Q: The target is a bacterial nucleotidyltransferase: MKRDGVLRILAANREKLGRFSVKSIALFGSVARDEAVPGSDIDLLVEFSEPVGLFDFIRLKNHLEDLLQAPVDLVTPDALKDRIREKILREAIRAA

The starting nanobody, numbered sequentially like the target, is: QVQLVESGGGLVRPGGSLRLSCAASGSISNFHSVGWYRQAPGKQRELVARIYRRGGIDYADSVKGRFTISRDNAKNAVYLQMNSLKPEDTAVYYCNAALSRYTGEDYWGQGTQVTVSS

The predicted pose of the binder on its target:
Amino acid sequence: MKRDGVLRILAANREKLGRFSVKSIALFGSVARDEAVPGSDIDLLVEFSEPVGLFDFIRLKNHLEDLLQAPVDLVTPDALKDRIREKILREAIRAA
Amino acid sequence: QVQLVESGGGLVRPGGSLRLSCAASGSISNFHSVGWYRQAPGKQRELVARIYRRGGIDYADSVKGRFTISRDNAKNAVYLQMNSLKPEDTAVYYCNAALSRYTGEDYWGQGTQVTVSS
């Protein structure tokens, strides 16, 4: 579960992510910093091309977990806690 | 839409036991964590116990050894077993589910009253 491996898998699946209305997806957190330990979540920041409901959001999350074979914490920029938003946005690495 | 419904509250004597249940209308396994909070009159809501999707558990110091949180994904429910109850455990108990560790978008139940009294 290395940074570059996650980025590569996400990039290779850009078309399929588009079917979930994904406009962009970025990696942040410990994996993005290459500081992940065994069991770390893969933290992903997603923007949608149109509003999606909770069911569609969860379907995407489950798809990403299956794709990456690891737990995923999926968030949108607007849902981030105010105190951490700017930090996360600065460290995020766009994958697709 | 996720809905959380608590049950199992009631009146119990000191030293007694109660088991609270939190049932979800959506799949509970998709949440980062599910927990129990309580609020006594005139006090701030406080964490009691929280169970994480990856198996971690947090307890408030005041309930360690007396309360046990558990999860049953097949029944889509989280339980709080409360033993050796004390009058200071009297409060409304709320179920809470967090979809992510990074968001402020938590889901709350309506609460169930627990009263510990002679």

A: All structures and binding effects here are computed predictions, not experimental measurements.

Q: What do the nanobody replacements N30D, R54G and G104D do? N30 touches the target's I58 and K61, R54 meets its G39 and S40 and forms a salt bridge with D41, and G104 grazes its A79 and K81.

A: The variant is a better predicted binder and becomes the working design. D30 keeps the old contacts, G54 has no steady ones, and D104 rests against the target's K81. An acid may suit that lysine, though no single replacement can take the credit.

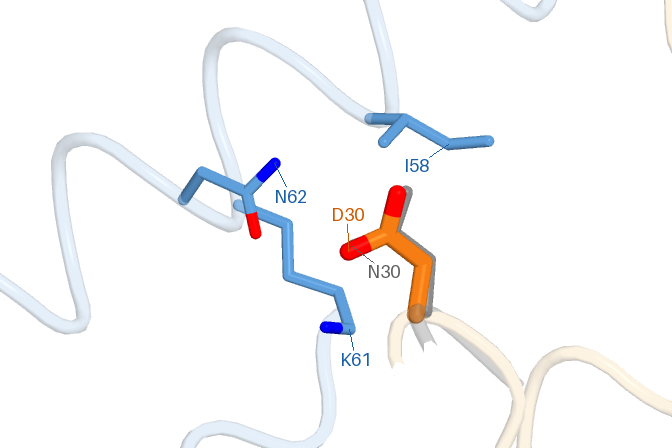
N30D near I58, K61 and N62, with the old side chain gray, the new one orange and target residues blue. The close-ups each come from a single predicted structure, whose polar contacts are dashed; the text goes by what most predictions agree on, which may be fewer bonds.

Q: Next are D30R, S100G and Y102R. D30 touches the target's I58 and K61, and S100 hydrogen-bonds to its D73. Y102 lies against the target's F28, D73, V75, I84 and I88, with hydrogen bonds to D43 and the K81 backbone.

A: Computed binding goes down sharply, and no reliable pose emerges. Arginine probably fits poorly among the ring's hydrophobic neighbors, but the other replacements may contribute.

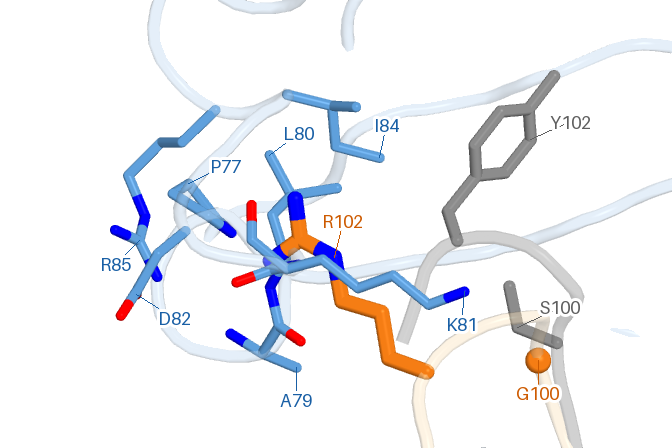
Y102R and S100G, overlaid on the earlier pose, near target A79, K81 and I84.

Q: What about S33Y with L99Y? S33 has no steady contact, while L99, in CDR3, touches the target's F57 and I58.

A: This variant is predicted to bind more tightly and is carried forward. Y33 stays unengaged, while Y99 lies against the target's L54 and I58 and bonds to K61 through its backbone. The nanobody's H32 gains contacts with K61 and D73, while V2 loses L54, and Y102 and T103 lose V75. The larger ring may reseat the loops, though its effect isn't isolated.

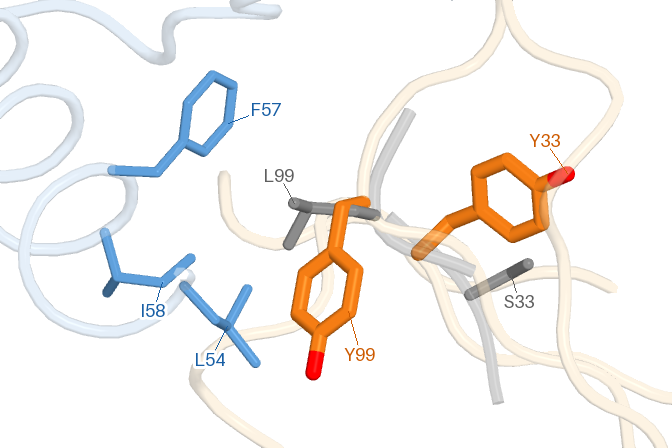
L99Y and S33Y with target L54, F57 and I58.

Q: And E105Q, where the CDR3 glutamate makes no steady contact?

A: Computed binding goes up, making this the working design. Q105 touches the target's A79, T103 bonds to that residue's backbone, and S100 and R53 settle against its V75 and E65, respectively. Removing a negative charge near the target's D78 plausibly lets the loop sit closer.

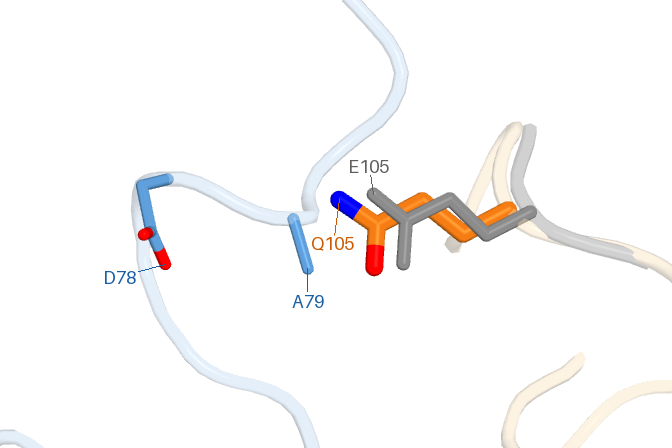
E105Q beside target D78 and A79.

Q: How do H32R, R101F and Y102N fare? H32 hydrogen-bonds to the target's D41, K61, D73 and V72 backbone. R101 forms salt bridges with its D41, D43 and D73, and Y102 sits against its F28, I84 and I88.

A: They give a far poorer predicted binder, with no dependable pose. Phenylalanine cannot pair with the three aspartates, and asparagine covers less hydrophobic surface than tyrosine. Either could matter, as could losing the histidine.

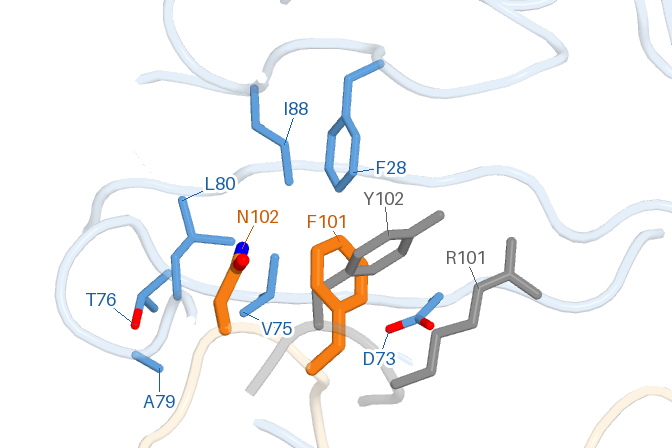
Y102N and R101F, overlaid on the earlier pose, near target F28, D73 and I88.

Q: Neither I57 nor D106 of the nanobody steadily touches the target. What follows from I57T and D106Q?

A: Predicted binding is about the same, so the working design stays. Neither new residue engages, and R53 loses some packing with the target's E65 at no evident cost.

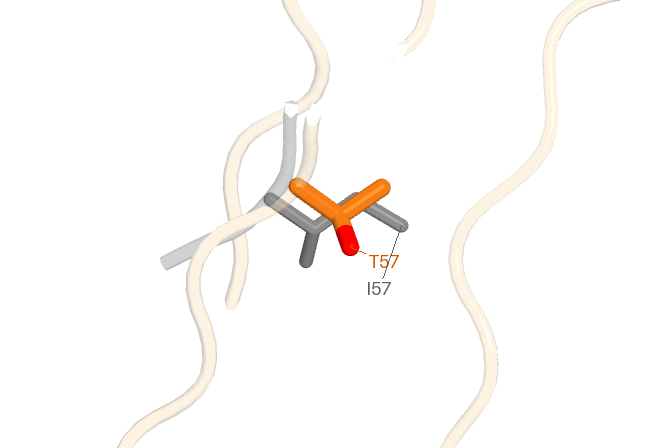
I57T, with no target residue close enough to draw.

Q: What about H32Y and Y99R? H32 bonds to the target's D41, K61, V72 and D73, and Y99 covers its L54 and I58.

A: The variant is predicted to bind much more weakly, and its placement is uncertain. Tyrosine may be too large for the histidine's polar network, while arginine brings charge to a hydrophobic patch.

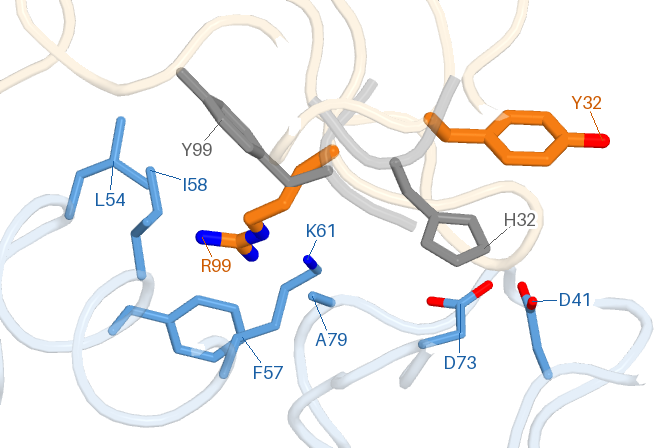
Y99R and H32Y with target L54, I58, K61 and D73.

Q: Take R101G and D104K. R101 pairs with the target's three aspartates, and D104 touches its K81.

A: Computed binding falls steeply, leaving no trustworthy pose. Glycine cannot make the salt bridges, and the new lysine may repel the target's K81, so both changes look electrostatically unfavorable.

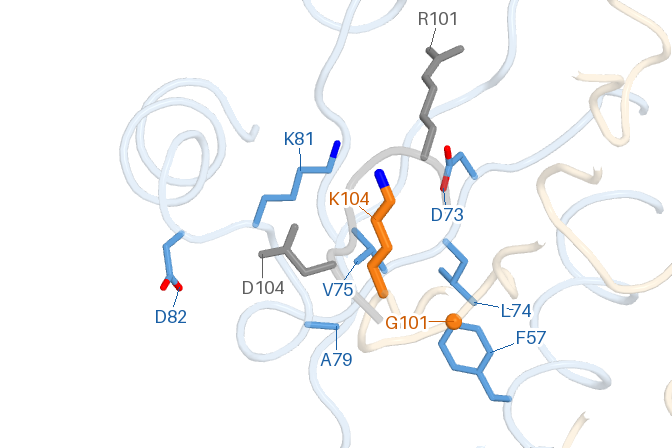
R101G and D104K, overlaid on the earlier pose, near target D73, K81 and D82.

Q: What happens with R53Q and S100M? R53, in CDR2, forms a salt bridge with the target's E65 and bonds to N62, but sits near the like-charged K61. S100 meets the target's D73 and V75.

A: This is a much poorer predicted binder, without a settled pose. Any relief of repulsion may be outweighed by the lost salt bridge, or by methionine crowding the serine's spot.

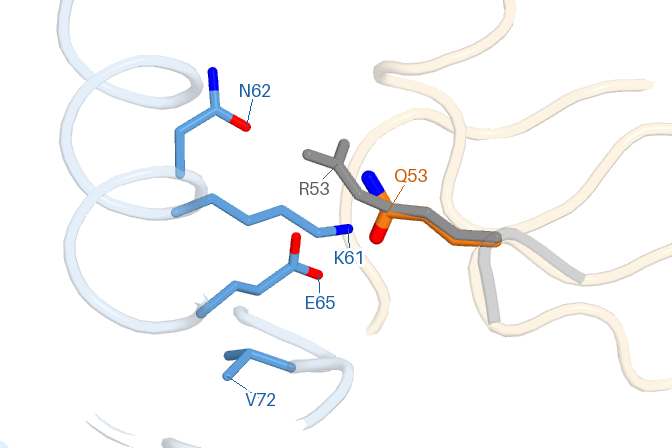
R53Q, overlaid on the earlier pose, near target K61, N62 and E65.

Q: And D58E, at a CDR2 position with no steady contact?

A: Computed binding hardly moves, and the replacement isn't kept. The longer acid doesn't engage the target either.

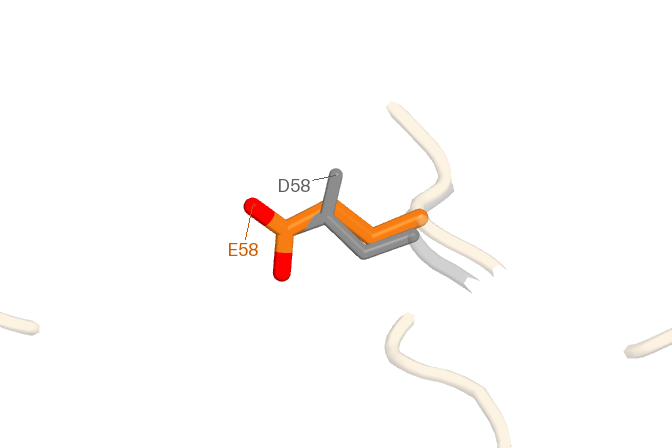
D58E, with no target residue near enough to show.

Q: How about D30S, H32Y and Y99L? D30 touches the target's I58, H32 bonds around its D41 and D73, and Y99 meets its L54, I58 and K61.

A: The variant is predicted to bind more weakly. S30 keeps I58 and L99 covers L54, F57 and I58, but the backbone bond to K61 disappears and Y32 has no steady contact. The nanobody's R53 gives up K61 and N62 for a salt bridge with D41, and its Y107 reaches L54. Hydrophobic coverage survives, so the lost hydrogen bonds are a likely cost.

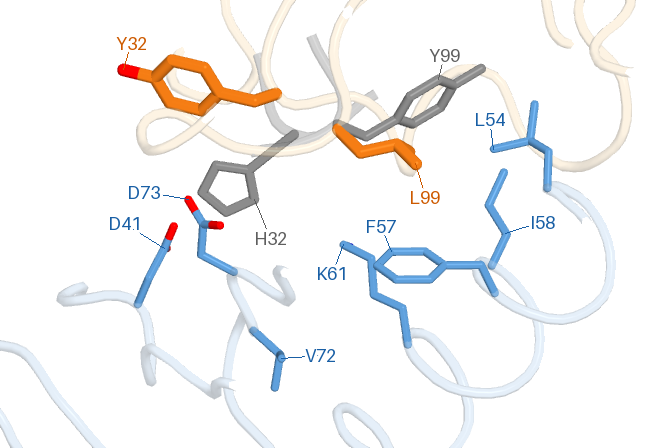
Y99L and H32Y with target L54, F57, I58 and D73.

Q: What do Y99L and Y102L do? Y99 rests on the target's L54 and I58, and Y102 on its F28, I84 and I88 while bonding to D43.

A: Computed binding goes far down, with no convincing pose. Earlier designs dock with L99, which points toward position 102. Leucine is hydrophobic but lacks tyrosine's broad ring and hydroxyl.

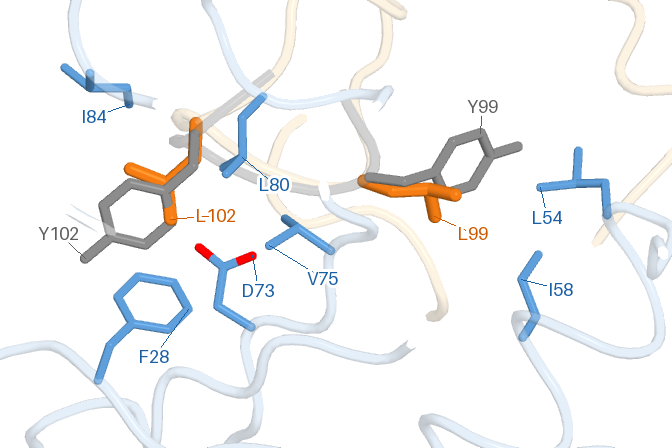
Y102L and Y99L with target F28, L54, I58 and I84.

Q: Consider S100R and D104Y. S100 bonds to the target's D73 beside V75, and D104 touches its K81.

A: The result is a far poorer predicted binder that cannot be placed reliably. Arginine could in principle pair with D73, but may not fit here. The acid beside K81 is also gone.

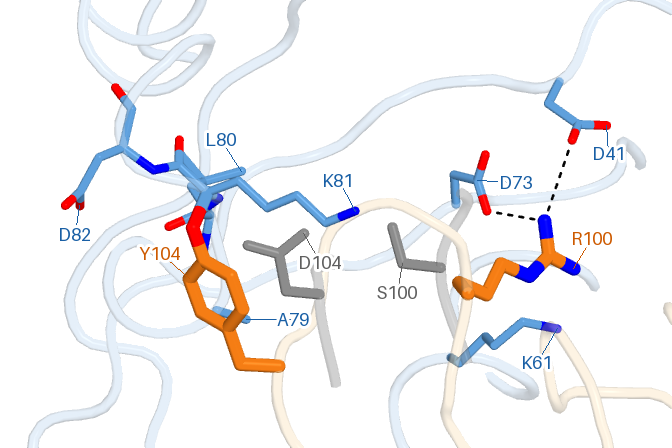
S100R and D104Y with target D73, A79 and K81.

Q: What about I57T alone, where the isoleucine has no steady contact?

A: Predicted binding is essentially unchanged, and the working design stands. Threonine also stays clear of the target.

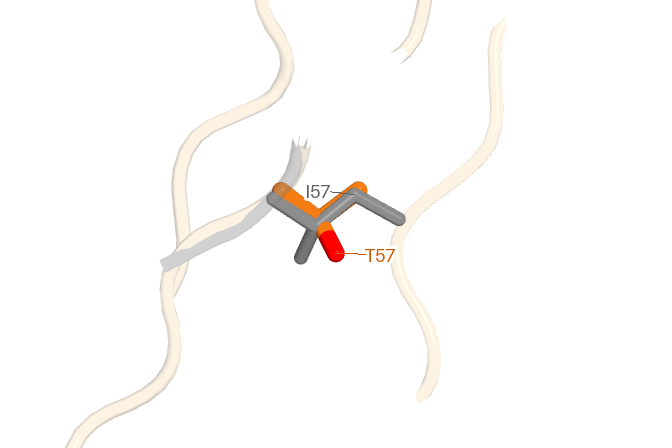
I57T by itself, with no target residue in drawing range.

Q: And G56S, I57T and D58E together, at three CDR2 positions without steady contacts?

A: Computed binding stays level, so none is adopted. The new residues make no steady contacts, suggesting this stretch lies outside the interface.

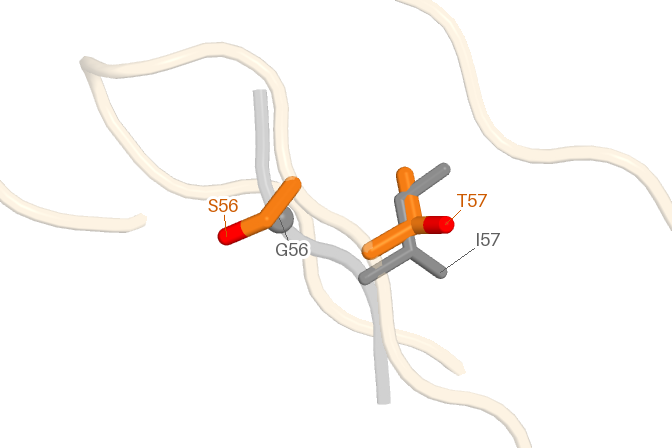
G56S and I57T, with no target residue close enough to appear.

Q: How do Y102K and Q105E fare? Y102 lies among the target's F28, D43, I84 and I88, and Q105 touches its A79.

A: The variant is predicted to bind far more weakly and has no clear pose. Q105E undoes an earlier gain, but designs with E105 do dock, so losing the aromatic ring probably adds to the damage.

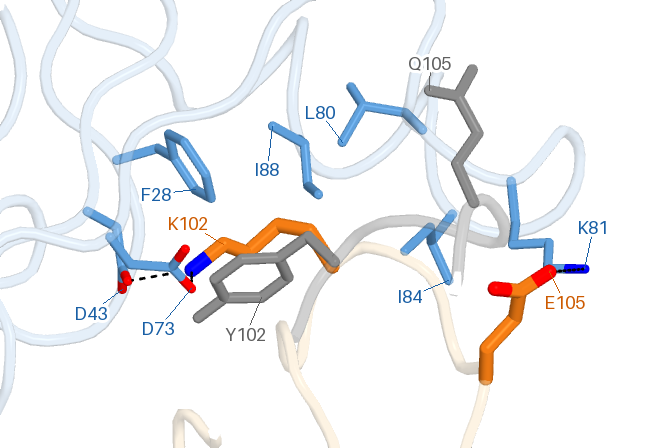
Y102K and Q105E with target F28, D43, I84 and I88.

Q: What about R53E, S100N and T103Q? R53 pairs with the target's E65, S100 bonds to its D73, and T103 to its A79 backbone.

A: Computed binding drops heavily, and the pose is unresolved. Glutamate would face the like-charged E65, and the two amides may be too long to reproduce the hydroxyls' bonds.

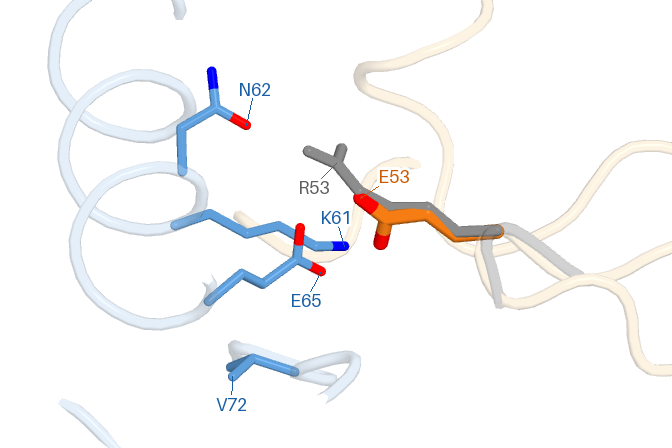
R53E, overlaid on the earlier pose, near target K61, N62 and E65.

Q: And H32E, S100Y and T103L? H32 and S100 both bond to the target's D73, and T103 to its A79 backbone.

A: They make a much poorer predicted binder, lacking a credible pose. Glutamate near the target's D41 and D73 is probably repelled, tyrosine may crowd the site, and leucine's side chain cannot hydrogen-bond.

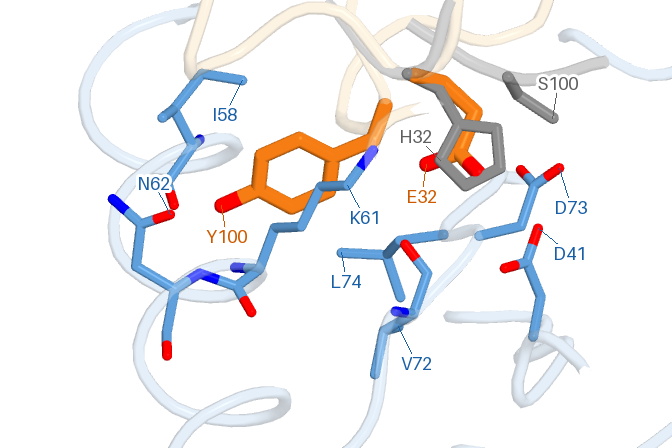
S100Y and H32E, overlaid on the earlier pose, near target D41, K61 and D73.

Q: What comes of H32Y, I57T and Y99N? H32 bonds to the target's D41, K61, V72 and D73, I57 has no steady contact, and Y99 covers the target's L54 and I58.

A: Computed binding goes down greatly, with no reliable placement. I57T is neutral alone, and Y32 still docks in the variant with L99, which suggests that position 99 needs hydrophobic character.

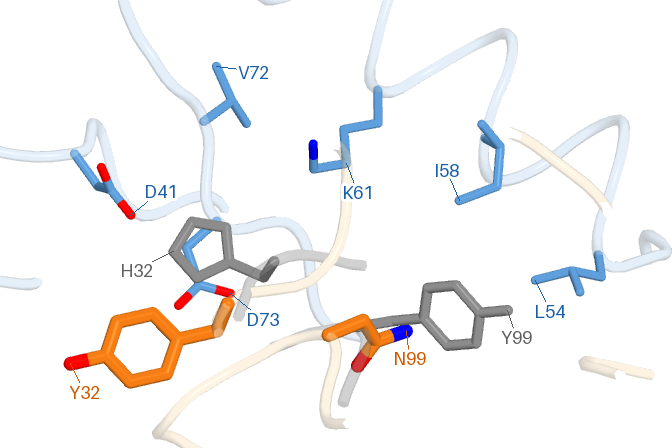
H32Y and Y99N with target L54, I58, K61 and D73.

Q: Which design is best overall?

A: The one carrying N30D, S33Y, R54G, L99Y, G104D and E105Q. It is a far better predicted binder than the start, though its modelled interface is only moderately certain.

Its sequence is: QVQLVESGGGLVRPGGSLRLSCAASGSISDFHYVGWYRQAPGKQRELVARIYRGGGIDYADSVKGRFTISRDNAKNAVYLQMNSLKPEDTAVYYCNAAYSRYTDQDYWGQGTQVTVSS

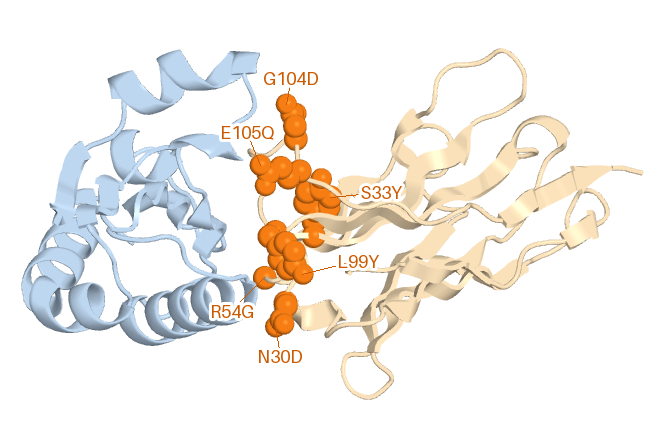
The final complex, with the target pale blue, the nanobody pale orange and changed side chains as orange spheres.

Q: What does this target want from a binder?

A: The predictions favor a CDR3 that matches both hydrophobic and acidic patches. Y99 covers the target's L54 and I58, a small polar S100 bonds to D73, and a positive R101 meets D41, D43 and D73. Y102 offers a ring to F28, I84 and I88 and a hydrogen bond to D43. T103 and a neutral Q105 suit the target's A79, with D104 beside its K81. Outside CDR3, they favor H32 for its hydrogen bonds and R53 opposite the target's E65, while nanobody positions 56 to 58 seem to matter little.

They disfavor losing the ring at 102 or the arginines at 53 and 101, bulk at 32 or 100, charged or small polar residues at 99, and an acid at 105. Only that last preference rests on a single replacement; the others are inferred from combined changes.